The target is a putative acetyltransferase from Eubacteriales, possibly a single domain of the protein. Its binding site spans helices, strands and loops, mixing nonpolar surface with polar and acidic side chains.

Target sequence: MIRKATENDLNTIMNIWLSVNISAHNFIPEEYWHNHFEDVRTAISSAEVYVFENGVIKGFAGLVENYIAGIFMKEEFQSKGIGGKLIHFLQSFKSELVLNVYEQNKNAVRFYEKQGFQISQRNIEKETGQMEYQMIWKKA

Starting design, an 85-residue minibinder: NEEVEDPKVIQRILAKFLMKHGRVTDKKEAARALREMHREFEEERGKDMSRKKFRKILAIAAIFFGYLVERDDSDDENASIKIRR

Backbone model:
């Protein structure tokens, strides 16, 4: 079940946000994320957030107008189609969605392409050579 | 008001910037982008905000989005925020 987050969900959302970022950025001391936890909690409390809940909240998506700020899924529930359900839910009431994703994250790029997103811009980081894609979906 | 509204405004400005430009890595372009976002923020809120405070709230928005943020606040005119994933 996907629904809009409420104030009562905030603790659970923050724990997911924290664990996902620690895992995704394992080369960064986890203290970095802990040090920003309360500031981010304040930011998320003001944001448009949708949760996937089946018994417990397993993941969430942050949305800023038509920009997908992020999709955060507990590691044990990744690759189970939940991200696709969150995207399809957002597509049900938006006419356009935009996000950024690194080229090297080939699984995410493929995932968004399967949801109807197309690469609209490419931006290269000069120092590292890393390419970041902007991907856009528009309702037909 | 400011405690709730400022995060909403800055998140929208950051999202708009990322949609238009993506992540900017050139130091001069990044400094210009920071100044443009700051000006847009002040116009929308109708009230000035110091460069240092603006850089802090912008960094928090980027960190919420899951970016790594390194700030160089040693020189206010050339201050920058390095955003990466």
């Amino acid at each position: 079940m996907i629904r809009k987050a409420t104030e009562n969900d905030l603790n659970t959302i923050m724990n997911i946000w924290l664990s996902v970022n620690i895992s995704a950025h394992n080369f960064i001391p986890e203290e970095y994320w802990h040090n920003h936890f309360e500031d981010v909690r304040t930011a998320i409390s003001s944001a448009e957030v949708y949760v996937f809940e089946n018994g417990v909240i397993k993941g969430f998506a942050g949305l800023v107008e038509n920009y997908i700020a992020g999709i955060f899924m507990k590691e044990e529930f990744q690759s189970k189609g939940i991200g696709g359900k969150l995207i399809h839910f957002l597509q049900s009431f938006k006419s356009e969605l935009v996000l950024n994703v690194y080229e090297q994250n080939k699984n995410a790029v493929r995932f968004y392409e399967k949801q109807g997103f197309q690469i609209s811009q490419r931006n290269i980081e000069k120092e590292t050579g890393q390419m970041e894609y902007q991907m856009i979906w528009k309702k037909a | 008001n400011e405690e709730v509204e400022d995060p909403k405004v800055i998140q929208r400005i950051l999202a708009k910037f990322l949609m238009k430009h993506g992540r900017v890595t050139d130091k001069k372009e990044a400094a210009r982008a920071l100044r443009e976002m700051h000006r847009e923020f002040e116009e929308e809120r109708g009230k000035d905000m110091s460069r240092k405070k603006f850089r802090k709230i912008l960094a928090i928005a980027a960190i919420f989005f899951g970016y790594l943020v390194e700030r160089d606040d040693s020189d206010d005119e050339n201050a920058s925020i390095k955003i990466r994933r």

The target's helices contribute W17, Y32, W33 and several residues from H36 to S46. Its strands supply V64, Y67, A69, N100, Y102, E132 and Q134, while loops add E65 and E125.

All structures and binding outcomes described here are computed predictions, not measurements. Each variant mutates the incumbent, the best binder so far, and is compared with it.

Q: How does the starting design fare with G22N and R85I?

A: It ranks far worse. Both binder loop residues only graze the target beforehand, G22 near N100, N123 and E132, and R85 near H25, A69 and Y102. The variant cannot be placed reliably. Glycine may permit a turn the loop needs, but this pair alone cannot assign blame.

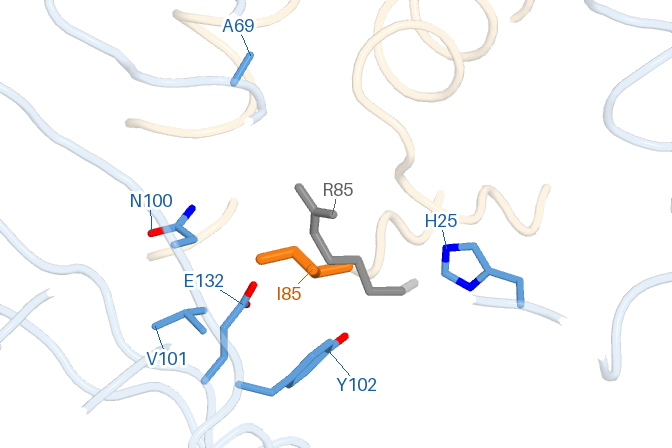
R85I near target H25, A69 and Y102, with the old side chain gray, the new one orange and target residues blue. These views use one predicted model apiece and draw its polar contacts as dashes; a bond that most other predictions lack is treated as absent in the text.

Q: What happens with F65V and R85N?

A: Predicted affinity is far lower, and no dependable complex emerges. F65, in binder helix 3, had rested against target V64, Y67 and A69, whereas R85 made little contact. Valine is shorter and less suited to helices, so F65V is the likelier cause.

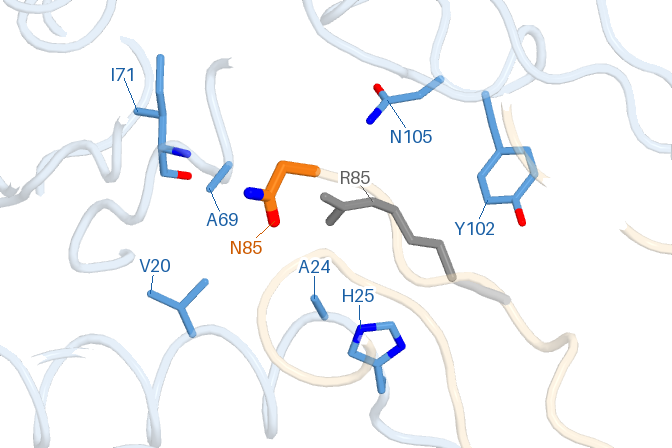
R85N, overlaid on the earlier design's pose, near target H25, A69 and Y102.

Q: Where does a variant with K8L and M19N rank?

A: About level with the start, which remains the incumbent. In binder helix 1, L8 meets target S46 as lysine did. N19 keeps methionine's contacts with target Y67 and V98 and adds a side-chain hydrogen bond to Q134. Packing lost by binder L18 and F64 may offset that gain.

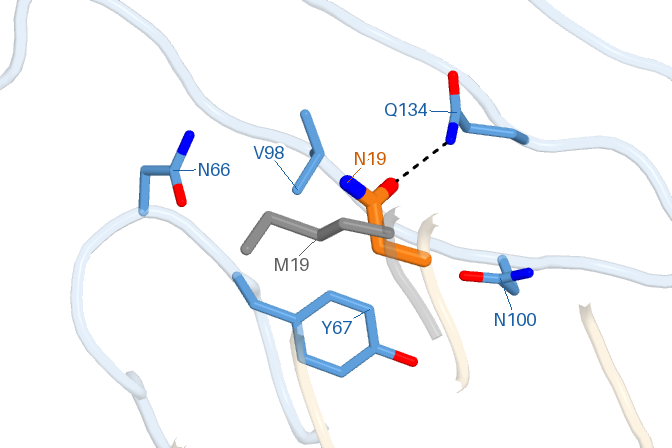
M19N beside target Y67, V98 and Q134.

Q: What does R85I do alone?

A: Predicted binding is essentially unchanged, and the mutation is not kept. Isoleucine settles against target Y102, while binder L68 loses target H25 and W33. Since R85I is tolerated, the earlier drop with G22N probably came from replacing the glycine.

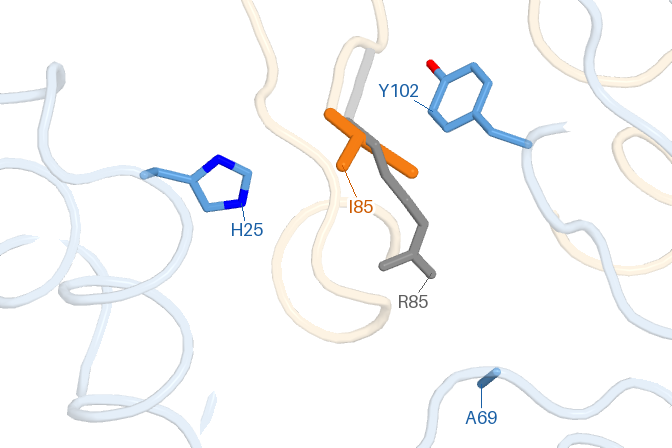
R85I with target H25, A69 and Y102.

Q: How do M19P and F65I affect the design?

A: It is predicted to bind far worse, with no trustworthy binding geometry. Binder M19 and F65 had both leaned on target Y67. Proline may disrupt helix 1, and isoleucine lacks phenylalanine's broad ring, so either could be responsible.

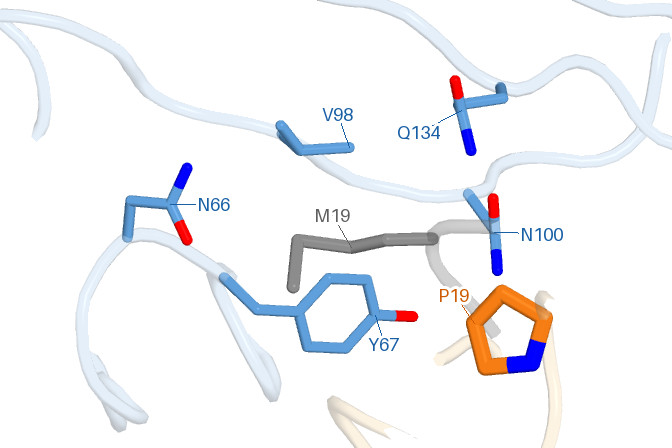
M19P, overlaid on the earlier design's pose, near target Y67, V98 and Q134.

Q: What is the effect of I60G?

A: The variant ranks far better and becomes the incumbent. In binder helix 3, isoleucine pressed against target D39, while glycine only skims D39, V40 and A43. Binder P7 gains contact with target T42, and binder Q11 with target A43 and V64, though some other contacts lapse. Glycine usually destabilizes helices, so the benefit may come from clearing nonpolar bulk away from a charged aspartate and letting the binder reseat.

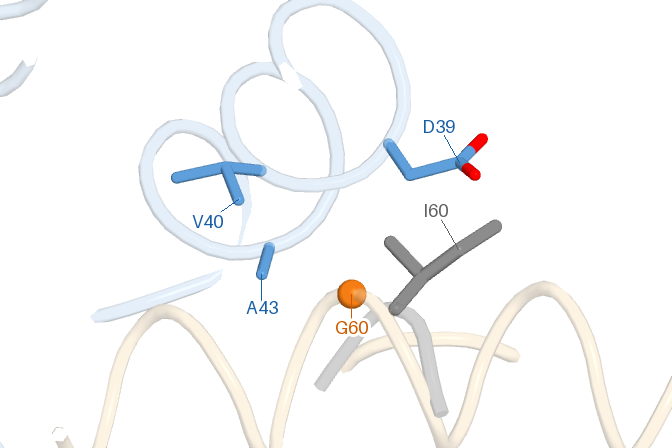
I60G facing target D39, V40 and A43.

Q: With G60 in place, what follows from F64V and L68I?

A: Predicted affinity falls sharply, and the binder's placement becomes uncertain. F64, in helix 3, had covered target A43, I44, A47, A69 and F72, while L68, in strand 1, met target I28, Y32 and W33. Both replacements are hydrophobic, suggesting that size and shape matter at one or both positions.

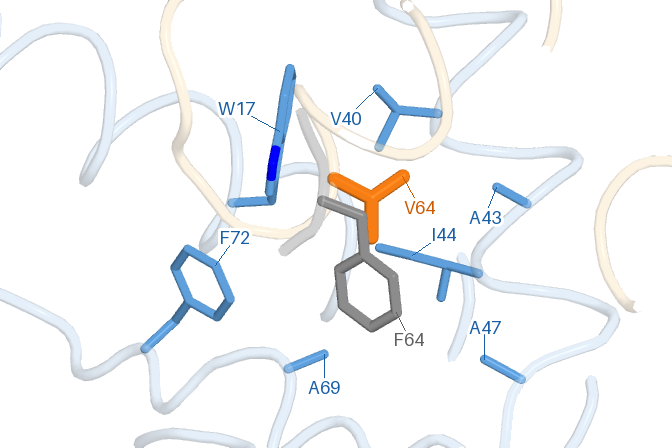
F64V among target A43, I44, A47, A69 and F72.

Q: How does the pair P7N and R71I compare?

A: It ranks better, and both mutations join G60 in the incumbent. Binder position 7 shifts its contact from target T42 to S46. In strand 1, I71 brushes target H36, where arginine had no lasting partner. Binder R23 also regains a backbone hydrogen bond to target E132. Neither mutation can be credited separately.

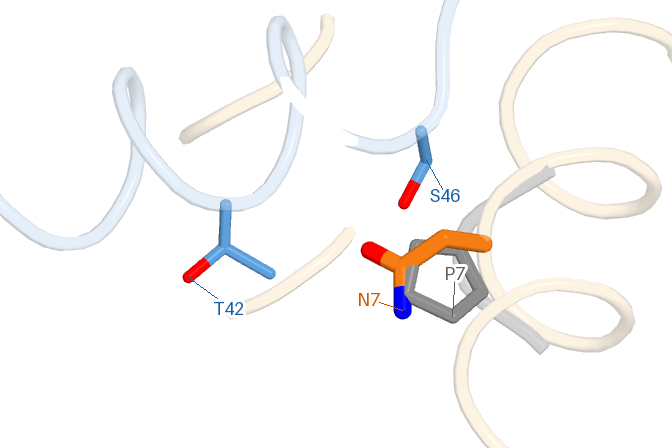
P7N beside target T42 and S46.

Q: What comes of T25N with G60Y?

A: This variant ranks far worse. Binder loop residue 25 stays against target E125 but loses its hydrogen bond. Y60 hydrogen-bonds to target D39, yet binder K56 loses its salt bridge to that aspartate. Restored bulk at 60 is a plausible cause, though T25N may contribute.

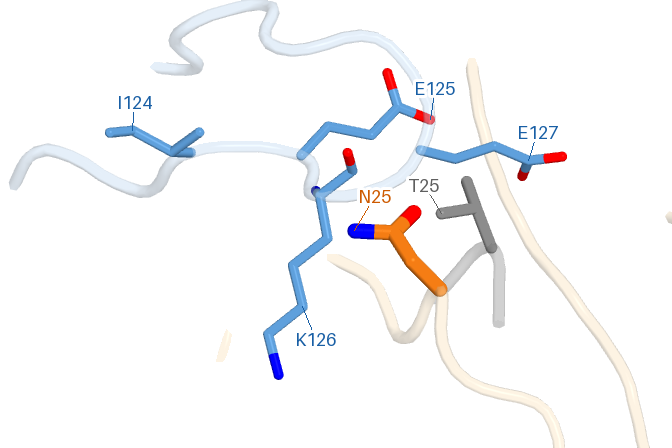
T25N near target E125, K126 and E127.

Q: Suppose the mutations are F65I and L68E. What is predicted?

A: Far worse binding is predicted. Binder I65 retains target Y67 and A69 but loses V64. Binder E68 keeps only target Y32, giving up I28 and W33. Reduced packing and a charge on nonpolar surface probably both carry a cost.

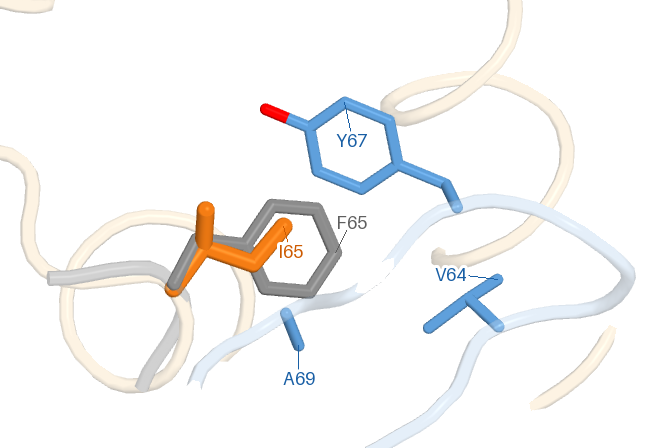
F65I against target V64, Y67 and A69.

Q: How does A61F rank?

A: Far worse. Alanine in binder helix 3 scarcely reached target A43, and phenylalanine now lies against it. However, binder Q11 moves its hydrogen bond from the backbone of target A43 to that of S46, and binder F64 loses A43. The ring appears to displace its neighbours.

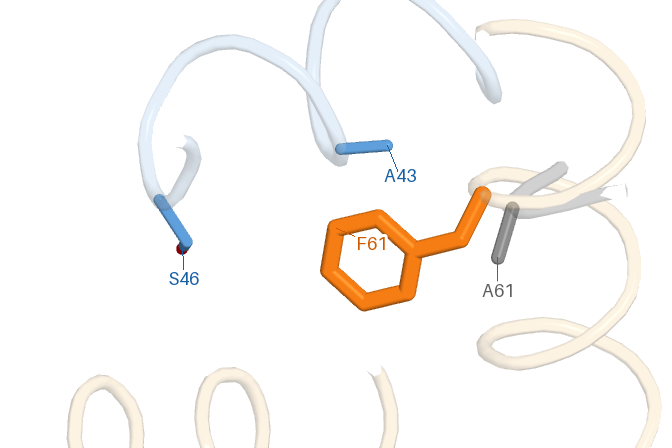
A61F near target A43 and S46.

Q: And A61Y?

A: It ranks worse than the incumbent. Tyrosine contacts target A43 and hydrogen-bonds to its backbone, which may soften the penalty. As with phenylalanine, though, binder Q11 is diverted and R23 loses its backbone bond to target E132. Both results suggest limited room here.

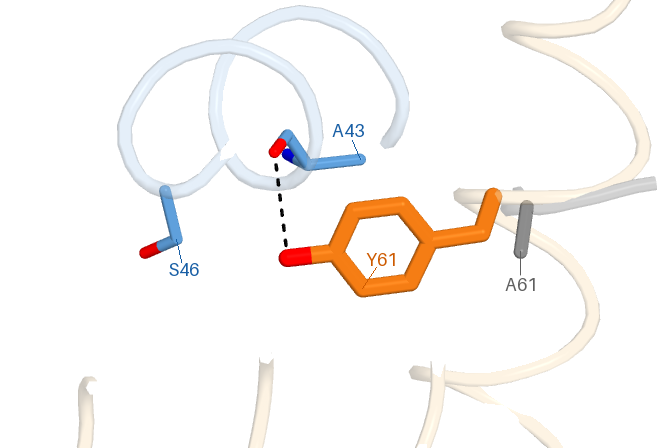
A61Y near target A43 and S46.

Q: What do R23S and K82L do together?

A: They raise predicted affinity, and both are carried forward. Binder loop residue R23 had contacted target Y102 and formed salt bridges with E125 and E132. Serine keeps the backbone bond to E132 and adds one through its hydroxyl. Binder R85 now pairs with target E132 and bonds to the backbone of N100, perhaps using the vacated space. Position 82, in strand 2, has no persistent target contact before or after, but its contribution cannot be excluded.

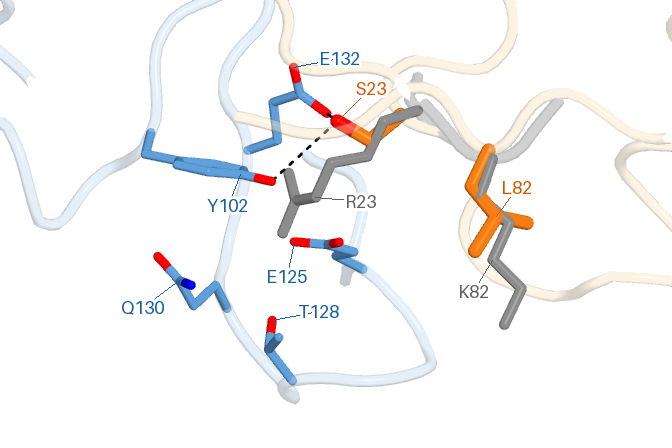
R23S and K82L, with target Y102, E125 and E132.

Q: What is the outcome of M19G plus Y67G?

A: Predicted affinity is much lower. Binder G19 keeps the backbone bond to target Q134 but loses the packing against target Y67 and V98. The binder's own Y67, in a loop, gives up hydrogen bonds to target N100 and E132. Added flexibility may compound these losses.

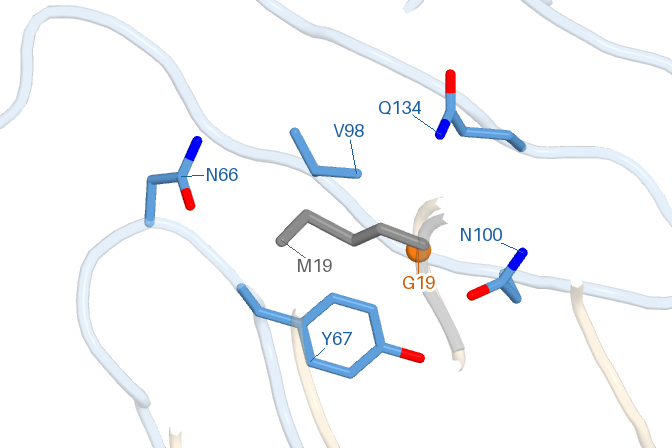
M19G beside target Y67, V98 and Q134.

Q: Where do L18F and H21Y leave the design?

A: It ranks worse. Both helix 1 positions behave as before, with 18 bonding through its backbone to target N100 and 21 grazing target N123, so their own contacts do not explain the result. Elsewhere, binder K20, S23 and R85 lose interactions with target Q121, E125 and E132, respectively.

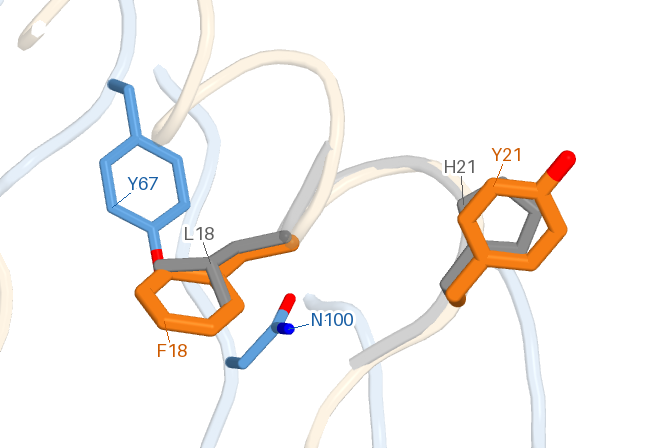
L18F and H21Y, with target Y67 and N100.

Q: How about R12M with Y67F?

A: The variant is predicted to bind worse. M12, in binder helix 1, still touches target E65 but cannot form arginine's salt bridge. Binder F67 lacks tyrosine's hydroxyl and loses the hydrogen bonds to target N100 and E132. Either polar loss could account for the decline.

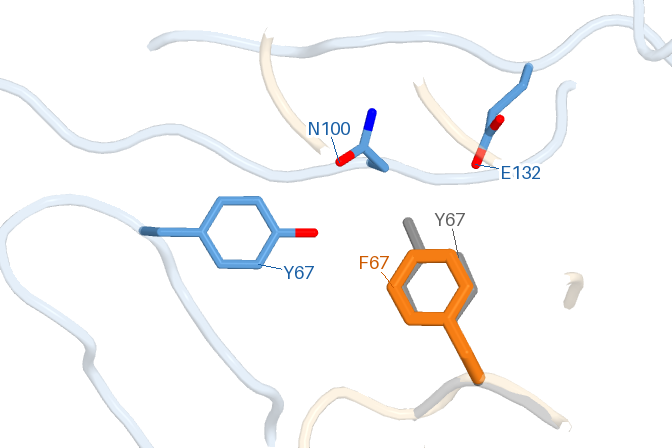
Binder Y67F near target Y67, N100 and E132.

Q: What results from K8T and G60F?

A: The design ranks far worse. Binder T8 trades packing against target S46 for a hydrogen bond to its backbone. F60 sits on target D39, and binder K56 loses its packing there. Although K8T is not ruled out, the pattern fits crowding at position 60.

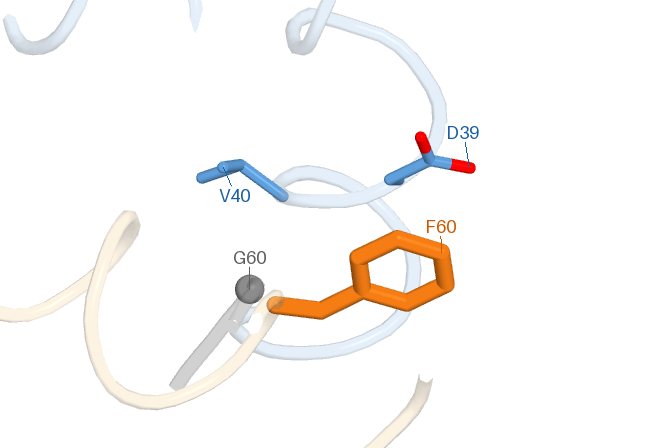
G60F facing target D39 and V40.

Q: How do L68F and V69W fare?

A: Predicted affinity is lower. In binder strand 1, F68 keeps leucine's partners and adds target H25, while W69 preserves the backbone bond to target Y32. Binder A15 loses target V64, hinting that the larger rings shift the fit, but the contacts give no firm explanation.

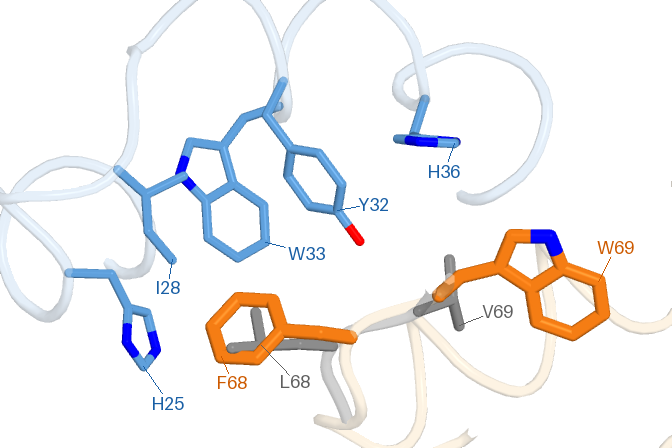
L68F and V69W, with target H25, I28, Y32 and W33.

The best design overall carries P7N, R23S, I60G, R71I and K82L. It ranks far better than the start, and its interface is predicted with confidence.

Final sequence: NEEVEDNKVIQRILAKFLMKHGSVTDKKEAARALREMHREFEEERGKDMSRKKFRKILAGAAIFFGYLVEIDDSDDENASILIRR

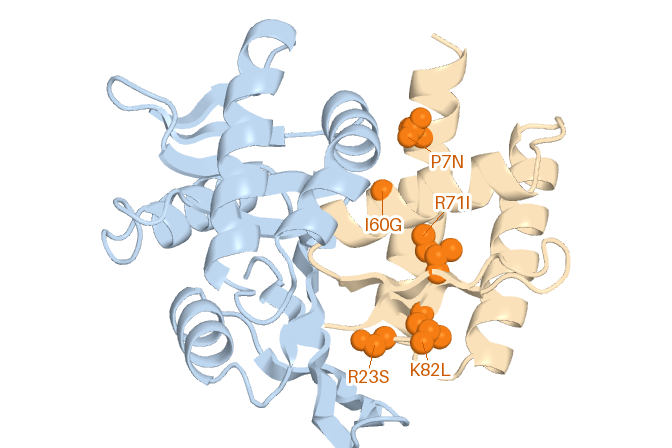
The final complex, with the target pale blue, the binder pale orange and side chains that differ from the start as orange spheres.

The predictions favor a hydrophobic centre built from binder I63, F64, F65 and L68. I63 meets target W17, H36 and V40, the phenylalanines cover the target surface around I44, V64 and A69, and leucine suits target I28, Y32 and W33. Beside this centre, small residues are preferred, with glycine at binder position 60 and alanine at 61 supported by single mutations.

Around it, the favored design pairs binder R12, K56 and R85 with target E65, D39 and E132, although R85 was replaceable in the starting design. Binder Q11 bonds to the backbone of target A43, and the hydroxyl-bearing binder residues S23 and Y67 bond to target E132. Position 19 appears to need a side chain that reaches target Y67 and V98, as methionine and asparagine do.

Above all, the predictions argue against bulk at binder positions 60 and 61, even when it adds contacts. With less certainty, because the mutations came in pairs, they disfavor replacing G22, shrinking F64 or F65, putting proline or glycine at 19, adding charge at 68, enlarging 68 and 69 together, and stripping the polar groups from 12 and 67.